# An antibody Fv against the ribonuclease P protein component

The target is the ribonuclease P protein component from Rhodobacterales.

Target sequence: MFFTKESQPAADPQKNILARLSSRNQFIAVSKGHRAFCKGLIVQALPQHPINGKKIRVGFTCSKKVGNAVTRNRAKRRLREVARTILPISGFSGWDYVLIGRVQTTVGVSFAELKADLRQALLTIHTSTKI

Starting Fv, numbered sequentially along each chain: VH: EVKLVESGGGLVQPGGSLTLSCATSGFTISLFNMYWVRQTPEKRLEWVAYIMSGSGETYYSDAVKGRFTISRDNAKNTLFLQMSRLKSEDTAVYYCARQNLLGGLYWGQGTSVTVSS VL: DVVMTQTPLSLPVSLGDQASISCRSSQSLEDIFGVNYLHWYLQKPGQSPKLLIYKVSNRASGVPDRFSGSGSGTDFTLKISRVEAEDLGVYFCSQESDEGRVTFGGGTKLEIK

The predicted pose of the binder on its target:
Amino acid sequence: MFFTKESQPAADPQKNILARLSSRNQFIAVSKGHRAFCKGLIVQALPQHPINGKKIRVGFTCSKKVGNAVTRNRAKRRLREVARTILPISGFSGWDYVLIGRVQTTVGVSFAELKADLRQALLTIHTSTKI
Amino acid sequence: EVKLVESGGGLVQPGGSLTLSCATSGFTISLFNMYWVRQTPEKRLEWVAYIMSGSGETYYSDAVKGRFTISRDNAKNTLFLQMSRLKSEDTAVYYCARQNLLGGLYWGQGTSVTVSS
Amino acid sequence: DVVMTQTPLSLPVSLGDQASISCRSSQSLEDIFGVNYLHWYLQKPGQSPKLLIYKVSNRASGVPDRFSGSGSGTDFTLKISRVEAEDLGVYFCSQESDEGRVTFGGGTKLEIK
């Protein structure tokens, strides 16, 4: 089944500006949406209310299971860089995403592998709409 | 329409081997975490193994680790469970299942495995 | 792994009665955002399990509104407001970890008195 009646994919991969999710309520809302698992990260995704505009918004988190503050900060830095690289191209305008660090793998896999994981998660979310 | 159809079950002696297949349609198998879950004769449900979307990293319950291998053929949209050194405790109905993005599992029809002398 | 304990194991009812099934987990299922990955399945006689409720209280497609789920943390409840014959079978609760692991309760058989 095609992904229909959802927001559009990013129109110009070089022109999309990523905004950050800034409030706990935004993270909670996205956590109720779709969740895709990959080796290097977990991606949660939810379409925005149409009033919120057409930007891609992204948040980053790790559980304390990922490690100490140094490890969690490194994981988040890697997730931010992957998002900056991939979401403008493969993310959908008008969608919120949360990238979640996983124990050991978010810091352990190659950056190329982490990018491939994010592309895979986006493909899963945006081509699969049924439960 | 999403479909999961298991096959390959049967009667096998202790110590024997068996390979189960799950033919899937209506979705791309590599995009989802895929599971084998079994239901014992006492009707308890136990996860057996799962294979992650994308890279295909595999995970096993302690009861089967080292004896069972989960794999998939992405071109044929088919999930497999290779079972070796089977024990009477492995007697169950084996279900193929797909993880849903909003939560929970979507289950196939099941295939029966009996390990008996 | 997270141990899931269901009560009762058997629940005899008359048609039209309310039914209530409890599920407890050995550790909190709540994530840092307050989301509990606790699901309910119904296995009708001769069939495979079917998703009934996901993430505590969300009905799967086609599930009538007489089914409701509630709870958080370690204690969860499934309620059926008016039991119909098609509701008979075995109910399972299940948790789903952030690592993809799944464990199940022991089941509750809903049957006619």

Nothing here is measured: every structure and every effect on binding is a model's prediction.

## The light chain loops and their neighbors

We begin with heavy L102I and light F33V/Y37R. Heavy L102 rests on target G33 and H34, and light F33 on target F27, I28, S31 and T61. Light Y37 lies against target R35 and hydrogen-bonds to the target's S31 backbone.

Scored against the target, this variant shows a large predicted loss in affinity. No reliable pose emerges. Shrinking an aromatic ring could hurt, as could putting one arginine beside another, but we cannot separate the changes.

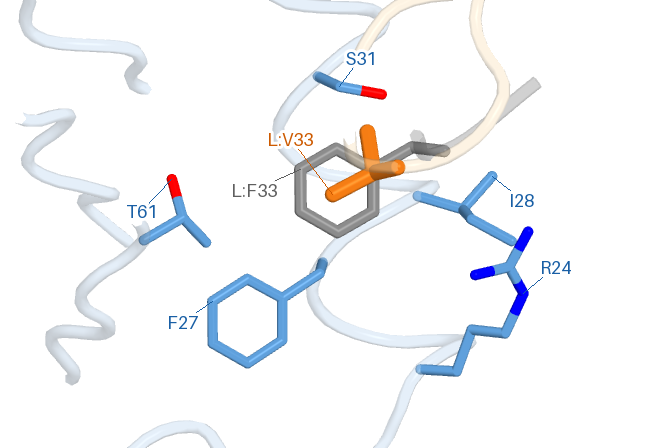
Light F33V near target F27, I28, S31 and T61, with the old side chain gray, the new one orange and target residues blue. Dashes in these pictures mark polar contacts in a single prediction; some don't hold up in repeat predictions, and the text doesn't count them.

Round two tries light S97D, where the serine only grazes target R35 and F37. The mutation is predicted to spare affinity. Aspartate stays just as peripheral, apparently too distant to exploit the arginine's charge, and we keep the starting design.

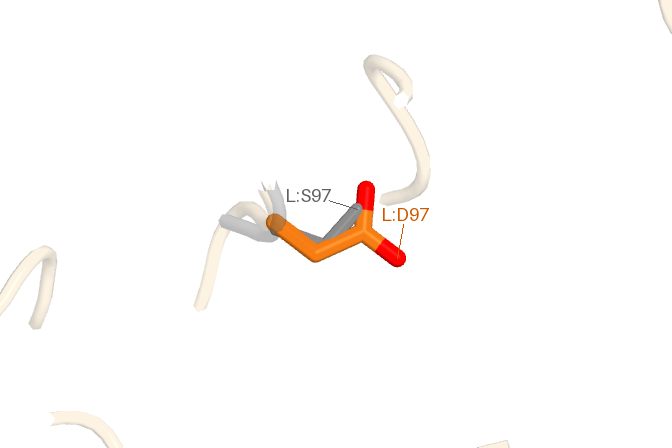
Light S97D, with no target residue close enough to be drawn.

## Heavy CDR1 and the target's C-terminal helix

Next come heavy L31Y and light E96Y. The leucine sits against target L123 and T124, with a backbone hydrogen bond to T124, and the glutamate forms a salt bridge with target R35.

With these changes, the binder may well bind far less avidly, the model suggests. It finds no dependable pose, so crowding at the helix and loss of the charge pair are only possibilities.

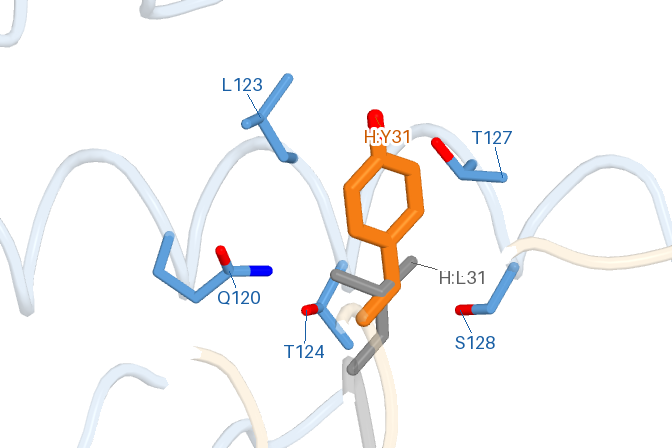
Heavy L31Y beside target Q120, L123, T124 and T127.

Round four pairs heavy L31I, at the same helix contact, with heavy G54Q, where glycine just brushes target Q120. The computed result is a large loss in affinity.

Isoleucine keeps the old contacts and adds target Q120 and T127, and glutamine also reaches Q120. However, heavy S53 loses its hydrogen bond to the target's F37 backbone. The contacts alone do not explain so large a drop.

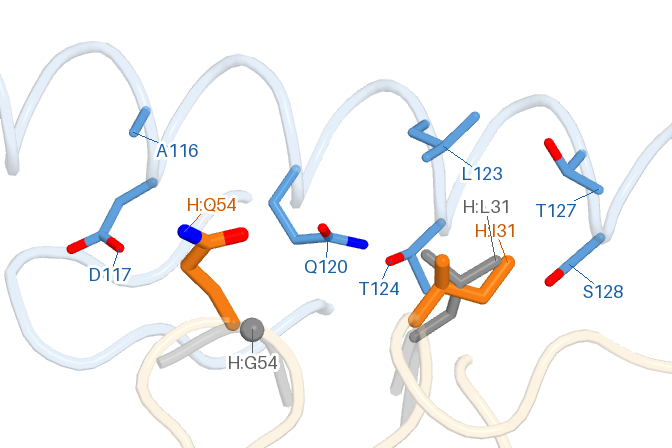
Heavy L31I/G54Q along target Q120, L123, T124 and T127.

## Around target S31, F37 and K65

Now take light F33M/V35L. The ring covers the patch around target F27, while the valine touches target S31. These mutations are predicted to compromise affinity.

Methionine gives up target I28, and leucine adds target K32. New contacts elsewhere, including a salt bridge from heavy E57 to target K39, do not compensate. Perhaps a flexible chain fills this patch less well than a ring.

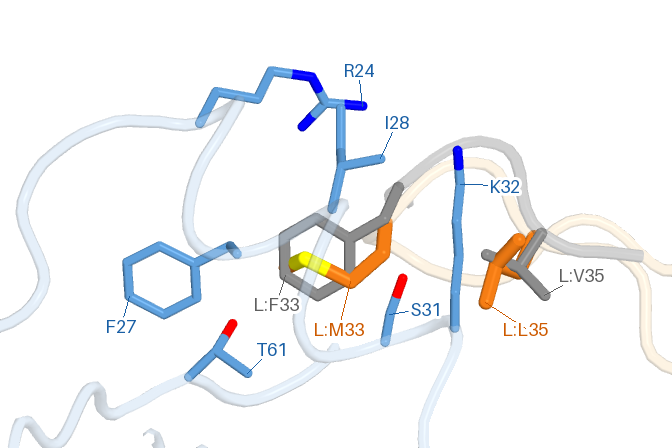
Light F33M/V35L near target F27, I28, S31, K32 and T61.

Round six is light D98G, at an aspartate paired with target K65. With this change, the binder is expected to bind less avidly. Glycine merely skims target R35, F37 and I42. The missing salt bridge is a likely cause, and glycine may also loosen the loop.

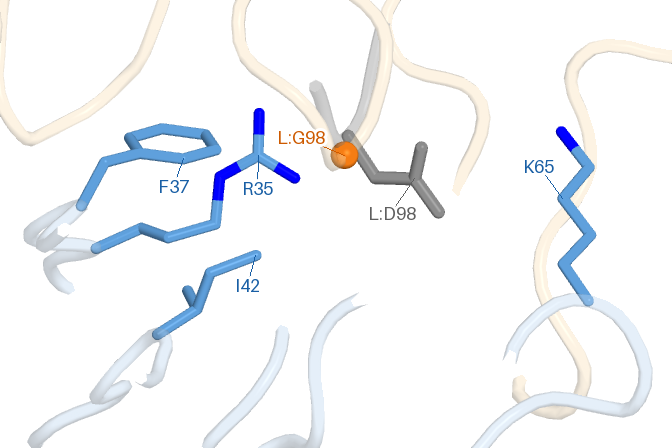
Light D98G with target R35, F37, I42 and K65.

Round seven combines heavy F32H/Q99P with light G100L. Heavy F32 leans on target S128 and heavy Q99 on target F37, which light G100 hardly reaches. Here we get a predicted gain in affinity, and this becomes the best design so far.

Histidine hydrogen-bonds to target S128, a polar partner for a hydroxyl. Proline makes no lasting contact, but leucine takes over against target F37. Heavy S53 and G54 now hydrogen-bond to target Q120, with S53 leaving the F37 backbone, and heavy E57 pairs with target K39. No single change can take the credit.

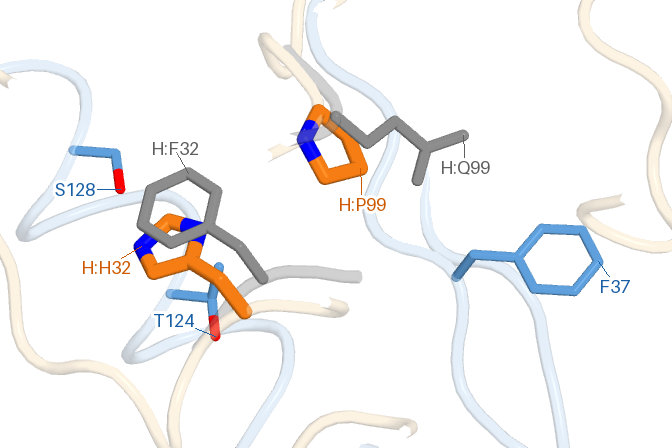
Heavy F32H/Q99P with target F37, T124 and S128.

On that new background we try light D98E, where the aspartate now lies against target F37. The mutation spares predicted affinity and is not kept. Glutamate touches target S63 instead, suggesting that either acid is acceptable here.

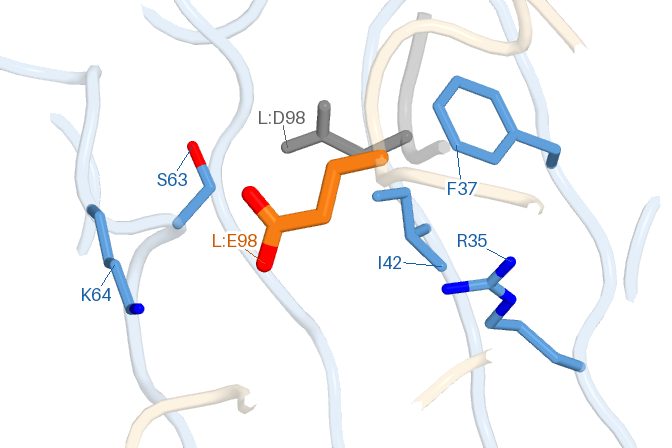
Light D98E near target R35, F37, S63 and K64.

Round nine is light V35N/N36S. The valine contacts target S31, and the asparagine has no consistent partner. With this pair, the binder may well bind more avidly, by prediction, and we carry both forward.

Light N35 hydrogen-bonds to the side chain and backbone of target S31, while light S36 stays out of contact. Light K55 shifts from the target's K32 and G33 backbone to that of S31, and heavy S53 regains the target's F37 backbone. An amide plausibly suits S31 better than valine does, though light S36 could help indirectly.

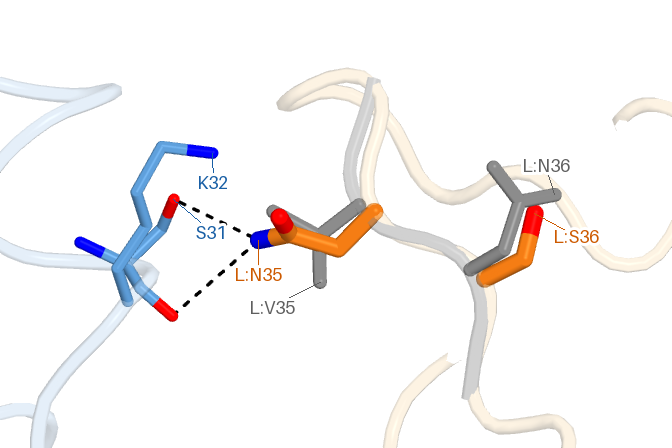
Light V35N/N36S beside target S31 and K32.

## Heavy CDR2 and the stretch around target K39

We turn to heavy N33D/M52T with light F33Y. Heavy N33 is at the edge of target F37, heavy M52 lies on target C38 and K39, and light F33 contacts target F27, S31, T61 and I100.

The variant shows a predicted loss in affinity. Aspartate remains marginal and threonine loses steady contact, while tyrosine picks up target I28 but drops T61 and I100. Lost packing on either chain could be responsible.

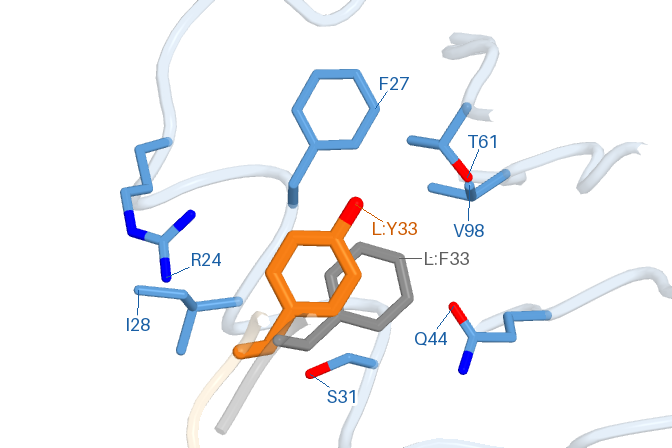
Light F33Y among target F27, I28, S31 and T61.

Round eleven makes one change, heavy E57S, at the glutamate salt-bridged to target K39. The mutation boosts predicted affinity and joins the best design so far.

Serine scarcely reaches the lysine, but heavy S55 settles against it. Heavy N33 now hydrogen-bonds to the target's F37 backbone, and the light E96 backbone to target R35, while heavy S53 and G54 lose their hydrogen bonds. An exposed salt bridge can be worth little, and releasing this one may let the loops seat better.

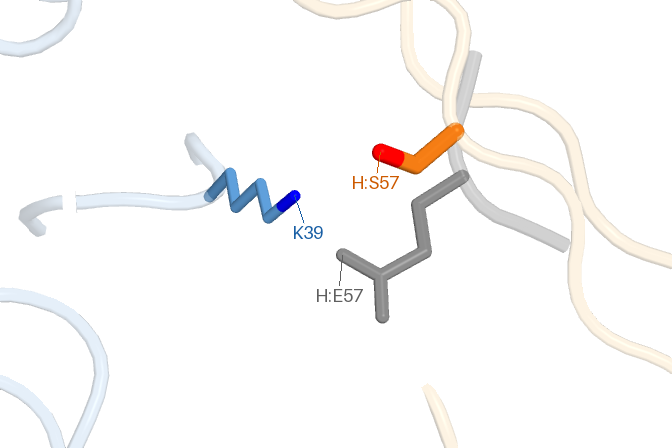
Heavy E57S next to target K39.

## Heavy CDR3 and light CDR1

Next are heavy L101F and light F33P/S97Q. Heavy L101 nestles among target H34, A36, T124 and I125, its backbone bonded to that of target R35. Light F33 spans target F27, S31, Q44, T61 and I100, and the light S97 backbone bonds to target R35.

With these changes, we expect the binder to bind less avidly. The backbone bonds survive, but heavy F101 trades target A36 and I125 for I131, and proline touches only target R24. Salt bridges from light E96 and E99 to target R35 apparently cannot replace the lost packing.

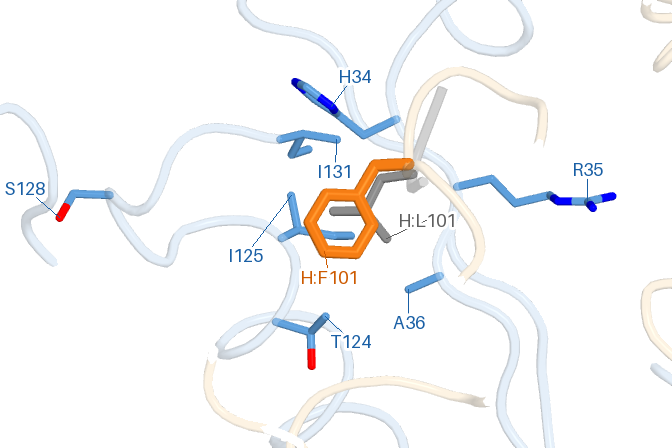
Heavy L101F with target H34, A36, T124, I125 and I131.

Round thirteen tries heavy S53N/S55V/L102I. Heavy S53 grazes target Q120, heavy S55 touches target K39, and heavy L102 covers target G33 and H34. The computed outcome is a loss in affinity.

Asparagine gains a hydrogen bond to the target's F37 backbone, but valine leaves K39 and isoleucine pulls back from G33 and H34. Branching close to the backbone may fit these sites poorly.

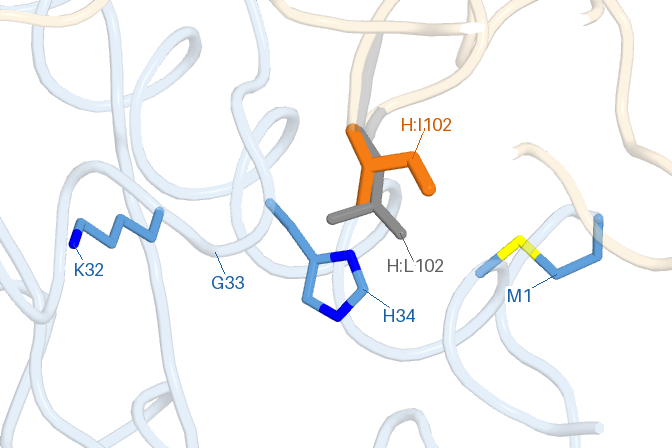
Heavy L102I near target K32, G33 and H34.

Then come heavy L102Q and light F33H/D98I. The leucine and phenylalanine hold the patches we just saw, while the aspartate only brushes target F37 and R102. These mutations are predicted to compromise affinity severely.

Glutamine makes only glancing contact, histidine retains just target F27 and S31, and isoleucine finds no stable partner. Heavy L101 also slips off target T124 and I125. Making the hydrophobic anchors polar probably contributes.

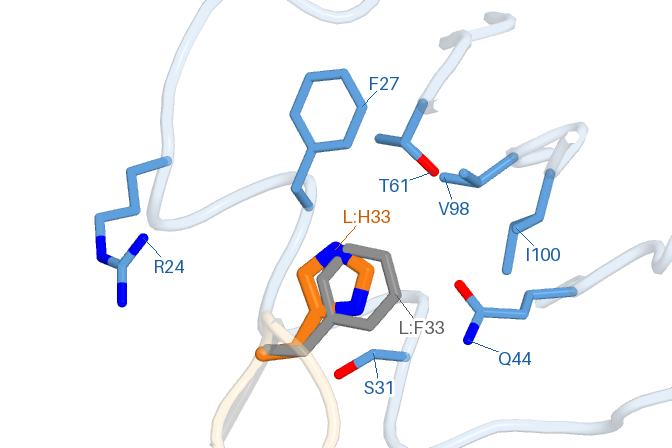
Light F33H with target F27, S31, Q44, T61 and I100.

Round fifteen tests light F33Y alone, at the ring spanning target F27, S31, Q44, T61 and I100. With tyrosine, the model suggests, the binder may well bind less avidly.

It hydrogen-bonds to target T61 and gains I28, yet loses Q44 and I100. The added hydroxyl seems to displace the ring, at a cost the new bond does not repay.

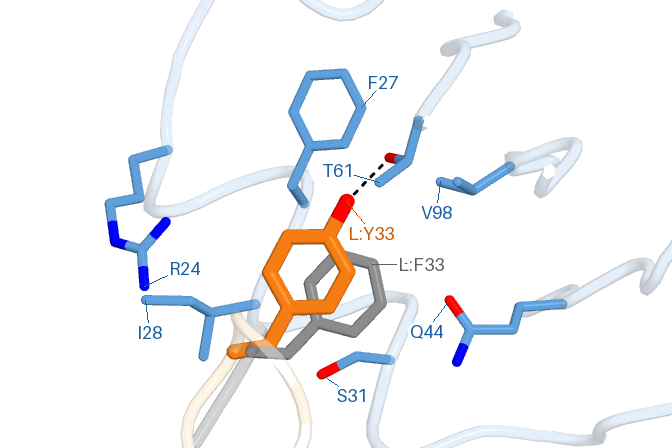
Light F33Y near target F27, I28, S31, Q44 and T61.

Round sixteen combines heavy S55N with light I32Y/K55D. The serine touches target K39. The isoleucine rests on target T61 and S63, with a backbone bond to target R24, and the lysine bonds to the target's S31 backbone.

This variant shows a large predicted loss in affinity. Asparagine leaves K39, tyrosine keeps only the backbone bond, and aspartate cannot donate a hydrogen bond as lysine did. Light F33 also loses target Q44 and I100, so the damage may be shared.

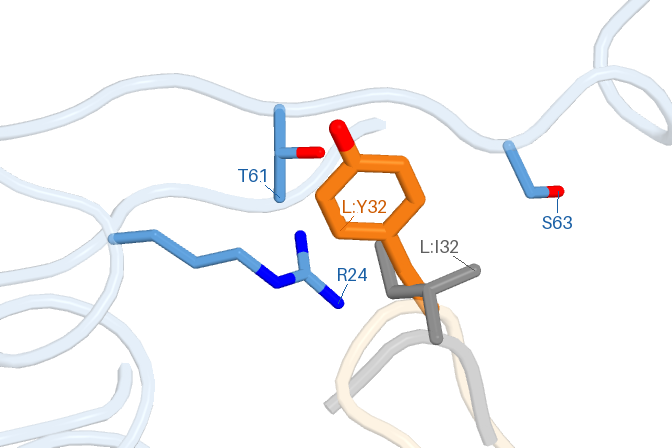
Light I32Y with target R24, T61 and S63.

## The whole interface

The best design is the one from round eleven, carrying heavy F32H/E57S/Q99P and light V35N/N36S/G100L. It is predicted to bind far better than the start, with a confidently modelled interface.

Its sequence: VH: EVKLVESGGGLVQPGGSLTLSCATSGFTISLHNMYWVRQTPEKRLEWVAYIMSGSGSTYYSDAVKGRFTISRDNAKNTLFLQMSRLKSEDTAVYYCARPNLLGGLYWGQGTSVTVSS VL: DVVMTQTPLSLPVSLGDQASISCRSSQSLEDIFGNSYLHWYLQKPGQSPKLLIYKVSNRASGVPDRFSGSGSGTDFTLKISRVEAEDLGVYFCSQESDELRVTFGGGTKLEIK

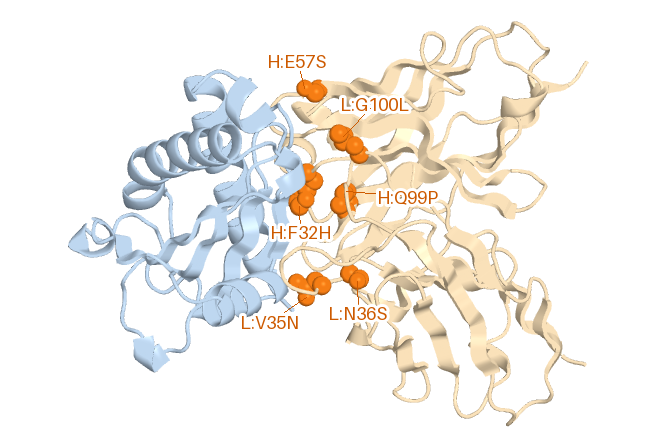
The final complex, with the target pale blue, the binder pale orange and side chains that differ from the start as orange spheres.

So what does this target want? The predictions favor hydrophobic anchors: phenylalanine at light 33 over target F27, T61 and I100, leucines at heavy 101 and 102 around target H34, and leucine at heavy 31 on the helix at target T124. Heavy M52 and light I32 add packing. Of these positions, only light 33 was changed alone.

Around the anchors, they favor polar partners: heavy H32 for target S128, light N35 and K55 for target S31, and backbone hydrogen bonds to target R35. Near target K39, serine at heavy 57 does better than glutamate, while light 98 accepts either acid.

They argue against glycine at light 98, against even an added hydroxyl on light F33 and, less certainly, against reshaping the leucines. Nor do they reward salt bridges or hydrogen bonds gained at the expense of packing.